# Substitutions in a minibinder for an anaerobic ribonucleotide reductase activator

The target is the anaerobic ribonucleoside-triphosphate reductase-activating protein from the Terrabacteria group, possibly a single domain of it: MKYNIVRKMDISNGPGVRVSVFMQGCEFHCKNCFNPETWSFENGKEFTQGTIDEVLNLCNQDYIKGLSILGGEPMHPKNIDGTTKLAKAFKEKYPNKNLWIWSGFKFDEDLKDKEVMKYVDVLVDGRYVDEMHNPNLKWRGSTNQRVIDVQKSLKDKKISFWE

The starting design is a 78-residue minibinder: SLEEEKERMMRELRRKKRQAEDNLENIDEQVRDGRYEGQDGVQRETPEEIKNKLLNLKEIVKEYLARVKREMKEIEAL

Computed backbone of the complex, before any changes:
């Protein structure tokens, strides 16, 4: 499994100041994707326990409000185990910081039963659809995408949107 | 022992200090070079919007660094 980049202080991918991890590899290849450099599974850097340890150390600063996982496709079968390991380690060490994940998969159809969902606070789900792009949207690029409060949705057994 | 506990706390504070200093240098490099890490995010912000956010972040990190340095002095006085 590979990742593209770790951003130490991301101000553009989720609320507040965050650490962001851009996973490498995606098979959706959406038109005008924001991160086409993350499509190839052959590029990027090896994702290791050392990568996880570095991310956790970066998060150990009081102005870092959370962790964002995005990039290519964090939930792809080749990536989901690494994403789950990172998500679990993060929430175990920082239970009061939030975890945001972006995925082209859908919560209710693809993801809700995955182990990683135990650790996710907010999921932005759905493929980017260029024809539905709206630059005024927060946290998502197109109107078909959803910003889901995962833990509330799992508890209530119906989709609750994050506000 | 007290000495062991102080050294543990100081190691953690030194790490935080180094991280904050590296982060300030990274912010300065982005502003100086005009290459902003946030330009390829989901929000599609303009370079000017990103620069303003970075300048605000710089002040937050400077305040954090000052708090870390103050805490280090307090530990040394124990």

The binder is two helices joined by a long loop, and its site is built mostly from target loops. The helices lie across the target's Met9, Ile11 and Tyr63, with polar contacts at nearby Asn57, Asn60 and Asp62. The binder's loop reaches past the target's Arg7, Ser12 and Asn13 toward Trp139. All structures and outcomes here are computed predictions, plausible but untested by experiment.

## Candidate 1: E45M

Glu45, in the binder's loop, only grazes the target's Ser12. With methionine in its place, the design ranks far higher than the start and becomes the running best.

Met45 lies against the target's Ile11 and Ser12. Nearby, the binder's Val42 gains a main-chain hydrogen bond with Ser12 and a contact with the target's Arg140. A flexible, nonpolar side chain probably covers Ile11 better than a carboxylate can, and may help seat the neighbouring loop.

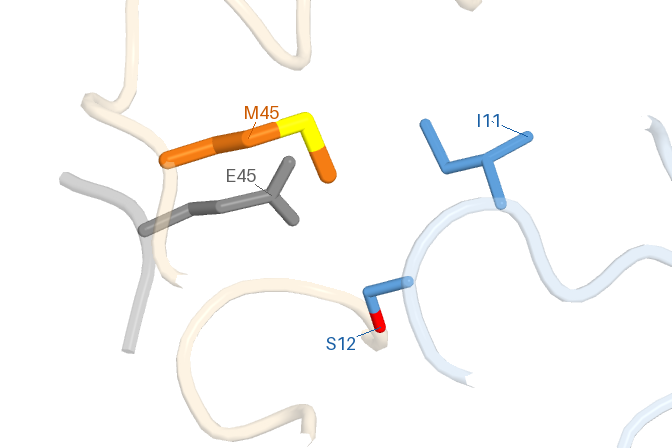
E45M beside the target's Ile11 and Ser12, with the old side chain gray, the new one orange and target residues blue. In every panel, a dashed line is a polar contact in that particular model; only those that persist from model to model count as bonds in the text.

## Candidate 2: Q39A and V42I

Both positions are in the binder's loop. Gln39 has no lasting contact with the target, whereas Val42 hydrogen-bonds through its backbone to the target's Ser12 and Asn13 and rests against Trp102, Trp139 and Arg140. The candidate ranks higher, and both substitutions join Met45 in the running best.

Ala39 remains unengaged, and Ile42 keeps the partners valine had. Isoleucine retains the branch at the beta carbon and adds a carbon, which may fill the space by the tryptophans better, though neither substitution can be credited alone.

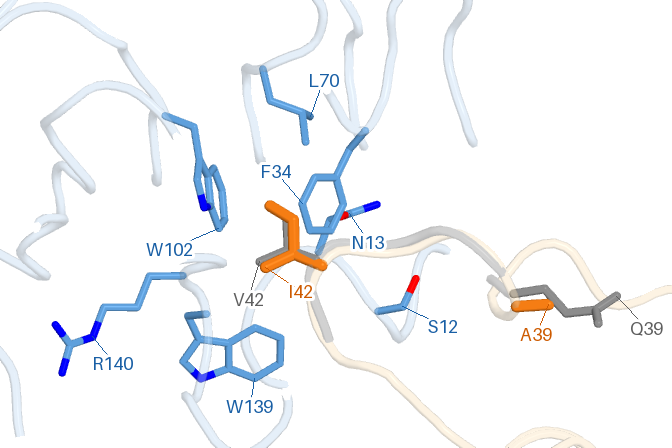
V42I and Q39A, with target residues including Ser12, Trp102, Trp139 and Arg140.

## Candidate 3: I27L and I42D

Ile27, on the binder's first helix, touches the target's Met9, while Ile42 sits against the target's tryptophans. This pair is predicted to bind much more weakly than the running best.

Leu27 still reaches Met9, but Asp42 keeps only a contact with the target's Ser12, and the binder's Gln43 loses its main-chain bond to that serine. Aspartate is the likelier culprit, since a small charged group is costly to strip of water and offers aromatic rings little nonpolar surface.

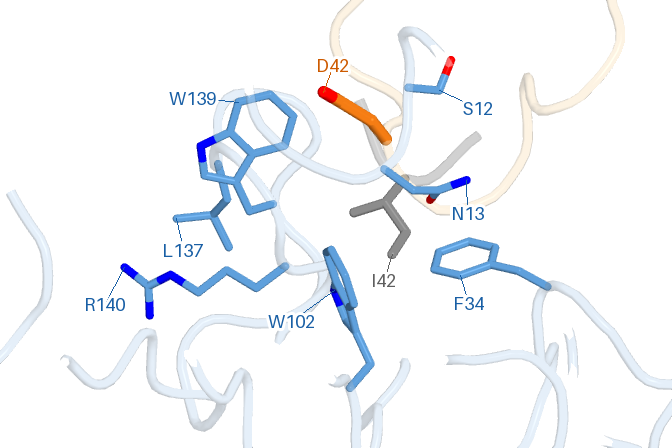
I42D, with target residues including Ser12, Asn13, Trp102 and Trp139.

## Candidate 4: A20L and L54P

The binder's Ala20, on the first helix, brushes the target's Gln61 and Tyr63, and Leu54, on the second, lightly meets the target's Ile11. The design ranks far lower.

It cannot be placed reliably on the target, so there are no new contacts to interpret. Proline lacks the amide hydrogen a helix needs and could distort the second helix, while leucine may be too bulky for the alanine's space.

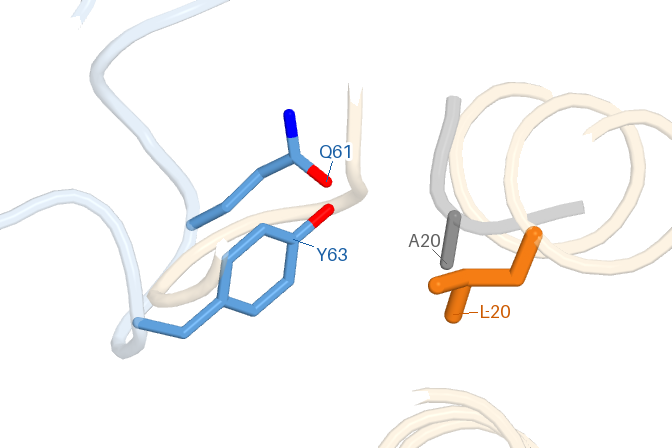
A20L near the target's Gln61 and Tyr63, with the variant superimposed on the earlier design's pose.

## Candidate 5: N23I and Y64H

Asn23, on the binder's first helix, touches the target's Met9 and hydrogen-bonds to Tyr63. From the second helix, Tyr64 spreads over the target's Gln61, Asp62 and Tyr63. Replacing both gives much weaker predicted binding.

Ile23 contacts the target's Lys8, Met9 and Tyr63 but cannot supply the hydrogen bond. His64 bonds to Gln61 and still meets Tyr63, but leaves Asp62. The binder's Ile60 also comes away from Tyr63, so I suspect a poorer fit around that ring, caused by either substitution or both.

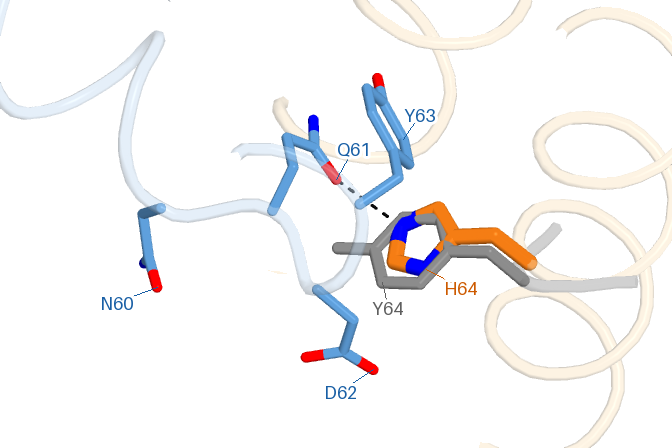
Y64H beside the target's Asn60, Gln61, Asp62 and Tyr63.

## Candidate 6: V61F

Val61 points from the binder's second helix onto the target's Tyr63. Phenylalanine here ranks far lower.

No dependable binding arrangement emerges. The simplest inference is that a large, rigid ring does not fit where the helix approaches Tyr63.

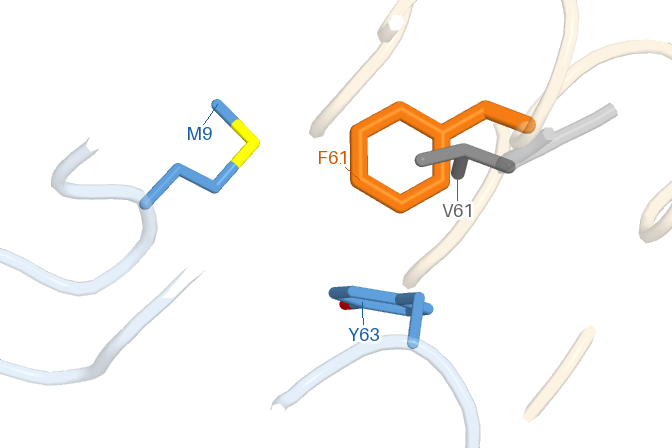
V61F with the target's Met9 and Tyr63.

## Candidate 7: G38T and K53M

Gly38, in the binder's loop, skims the target's Ser12, and Lys53, on the second helix, leans on the target's Ile11. Together the substitutions put the design far lower in rank.

Again the binder's placement is uncertain, and contacts cannot explain the result. Threonine may restrict a loop shape that glycine permits, or losing the lysine may matter.

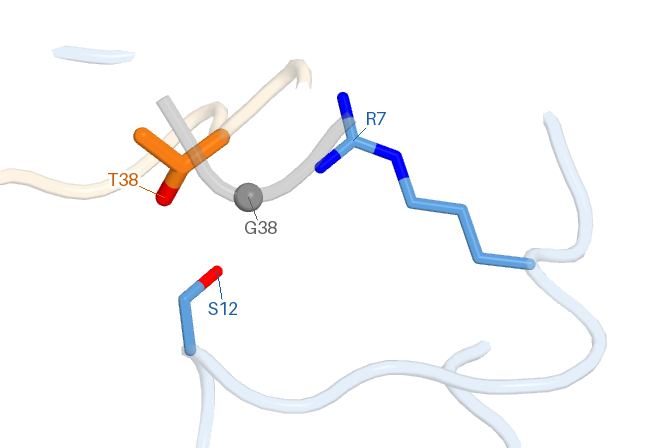
G38T near the target's Arg7 and Ser12, with the variant superimposed on the earlier design's pose.

## Candidate 8: N26V

The binder's Asn26, on the first helix, rests against the target's Met9. The valine variant is predicted to bind much more weakly.

Val26 still touches Met9, and the binder's Arg44 even gains a contact with the target's Phe34, so the contacts leave the loss unexplained.

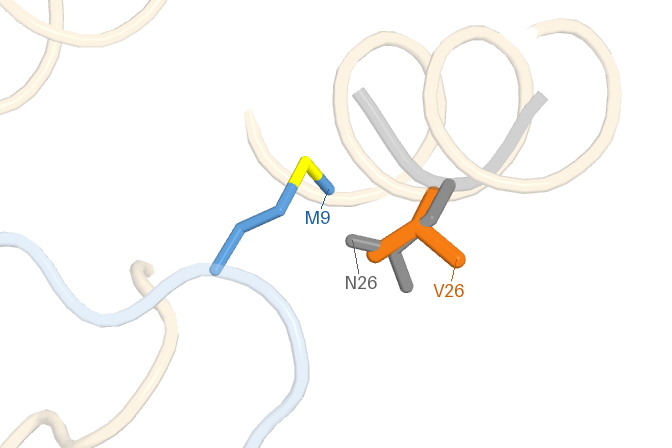
N26V beside the target's Met9.

## Candidate 9: I42Q and Q43H

The binder's loop residues Ile42 and Gln43 both pair their backbones with that of the target's Ser12, and both touch its Trp139. This candidate ranks far below the running best.

Those backbone bonds and the packing against Trp139 disappear. Gln42 still meets the target's Trp102 and Arg140 and bonds to Gln145, while His43 bonds to the backbone of the target's Leu137. The new polar contacts apparently cannot replace the pairing along Ser12.

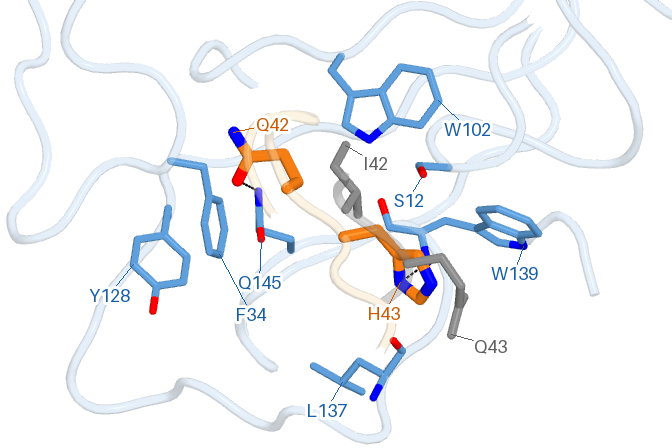
I42Q and Q43H, with target residues including Ser12, Trp102, Leu137, Trp139 and Gln145.

## Candidate 10: E12Y and G38Y

Glu12, on the binder's first helix, hydrogen-bonds to the target's Asn60, and the loop's Gly38 has only its glancing contact with the target's Ser12. With tyrosine at both, predicted binding is much weaker.

Tyr12 keeps the bond to Asn60. Tyr38 reaches the target's Met9 and pairs its backbone with Ile11, while the binder's Lys16 and Ala39 also gain contacts and its Asn26 leaves Met9. These mostly added contacts do not account for the fall. Removing the glycine may strain the loop, but neither Gly38 substitution is tested alone.

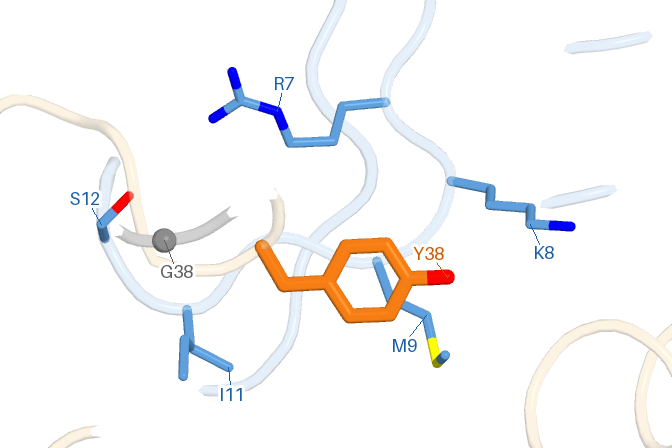
G38Y with the target's Arg7, Lys8, Met9, Ile11 and Ser12.

## Candidate 11: I42L and V61M

The binder's Ile42 lies on the target's tryptophans, and its Val61 on the target's Tyr63; both replacements are nonpolar. The design ranks far lower.

The binder docks differently, with Leu42 now against the target's Phe22, Asn35 and Glu37, and Met61 against the target's Met9 and Tyr63. Shape seems to matter beyond hydrophobicity. Both substitutions remove a beta branch, and either could cause the shift.

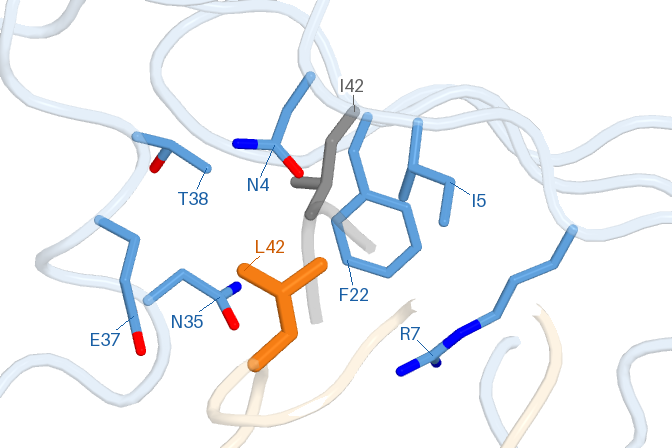
I42L with target residues including Phe22, Asn35 and Glu37, the old binder superimposed on the new pose.

## Candidate 12: I42K and Q43F

In the running best, the binder's Ile42 and Gln43 run along the target's Ser12 and touch Trp139. The version with lysine and phenylalanine is expected to bind much more weakly.

Lys42 contacts only the target's Phe34. Phe43 meets the target's Ser12, Trp139 and Arg140, but neither position retains its backbone bonds, and the binder's Met45 loses the target's Ile11. A long, charged side chain may suit the tryptophan surface poorly and unseat the loop, though the new ring could contribute.

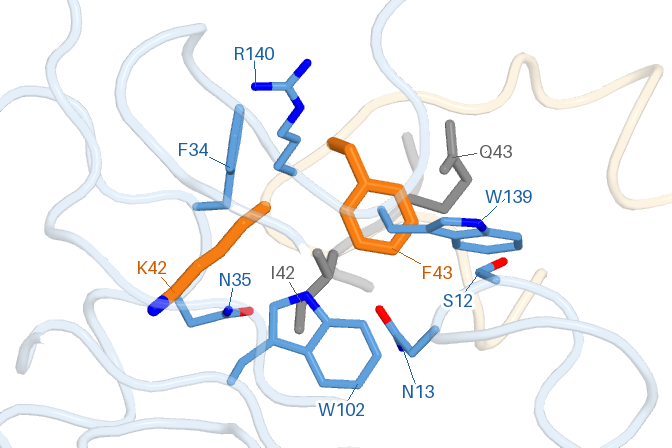
I42K and Q43F with target residues including Ser12, Phe34 and Trp139, the old binder superimposed on the new pose.

## Candidate 13: I42S

Here only the binder's Ile42 changes, the residue bonded to the target's Ser12 and Asn13 and nestled against Trp102, Trp139 and Arg140. Serine ranks far lower.

Ser42 still hydrogen-bonds to Ser12 and Asn13 and touches both tryptophans, but the main-chain pairing with Ser12 and the Arg140 contact are gone. This substitution isolates the importance of position 42. A small polar side chain probably buries too little surface there.

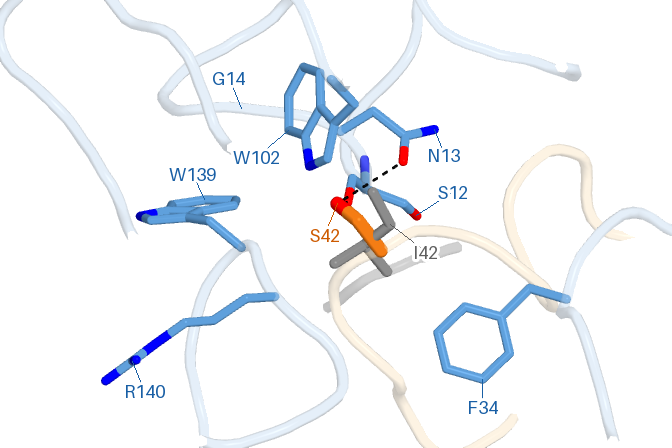
I42S, with target residues including Ser12, Asn13, Trp102, Trp139 and Arg140.

## Candidate 14: I42Y and Y64E

The binder's Ile42 occupies the tryptophan patch, while its Tyr64 covers the target's Gln61, Asp62 and Tyr63. The pair is predicted to bind far more weakly.

Tyr42 keeps the isoleucine's contacts, adds the target's Phe34 and Leu70, and forms a main-chain bond with Trp139. Glu64, however, packs only against Tyr63 and brings a negative charge close to Asp62. Repulsion and lost aromatic packing are plausible causes, leaving the merit of Tyr42 alone unresolved.

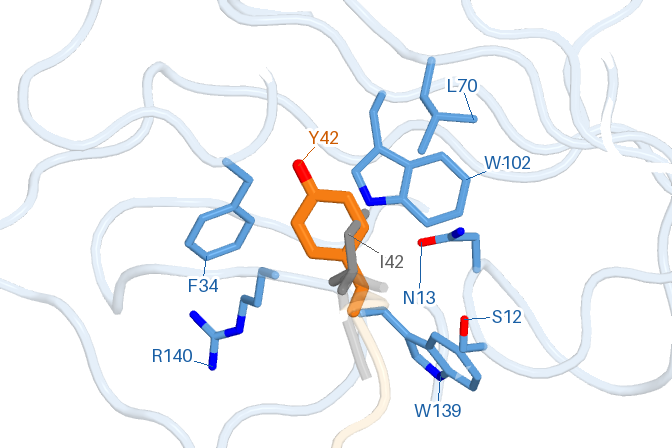
I42Y, with target residues including Phe34, Leu70, Trp102 and Trp139.

## Candidate 15: Q19I and D40Q

Gln19, on the binder's first helix, touches the target's Leu58, and the loop's Asp40 forms a salt bridge with the target's Arg7. This candidate ranks higher and becomes the running best.

Ile19 lies against the target's Asn57, Leu58 and Gln61. Gln40 exchanges the salt bridge for hydrogen bonds from its backbone to the target's Arg7 and Ser12. The binder's backbone also gains bonds from Gly38 to Arg7, and from Ala39 and Gly41 to Ser12, while its Arg67 loses a salt bridge with the target's Asp62. Better nonpolar packing and a more closely bonded loop may outweigh the lost charge pairs, but the two substitutions' shares are unknown.

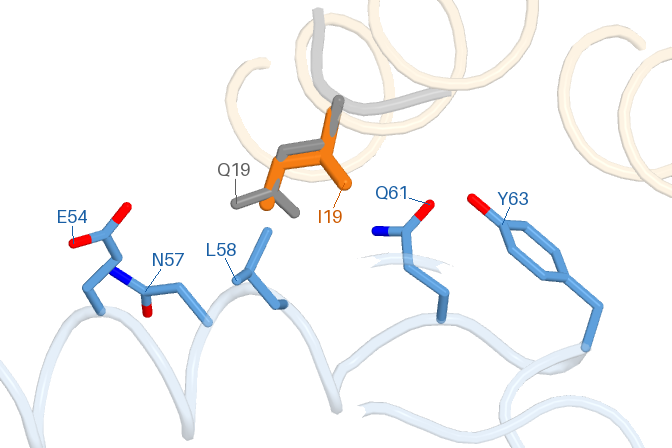
Q19I beside the target's Glu54, Asn57, Leu58, Gln61 and Tyr63.

## The final design

The best design overall carries Q19I, Q39A, D40Q, V42I and E45M, and ranks far higher than the start: SLEEEKERMMRELRRKKRIAEDNLENIDEQVRDGRYEGAQGIQRMTPEEIKNKLLNLKEIVKEYLARVKREMKEIEAL

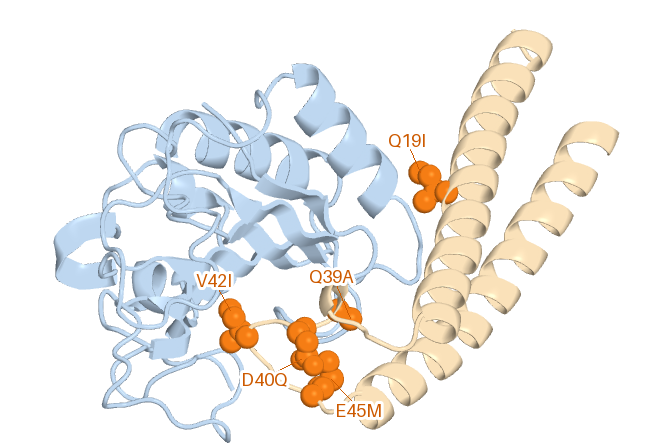
The whole final complex, with the target pale blue, the binder pale orange and side chains that differ from the start as orange spheres.

## What this target wants from a binder

The predictions favor a binder loop whose backbone hydrogen-bonds along the target's Arg7, Ser12 and Asn13. At binder position 42 they favor a nonpolar, beta-branched side chain such as isoleucine against the target's Trp102, Trp139 and Arg140, with the binder's Gln43 retained beside it. Methionine at 45, over the target's Ile11, gives the clearest individual gain.

On the helices, the favored design sets Ile19 against the target's Leu58 and keeps Asn26 and Ile27 on the target's Met9. It surrounds the target's Tyr63 with a hydrogen-bonding Asn23, a compact Val61 and an aromatic Tyr64.

The predictions directly disfavor serine at binder position 42, phenylalanine at 61 and valine at 26. Paired substitutions also suggest avoiding charge at 42, an acid near the target's Asp62, proline within the second helix and replacement of the binder's Gly38. Added contacts alone are a poor guide, since several candidates gain them and still rank far lower.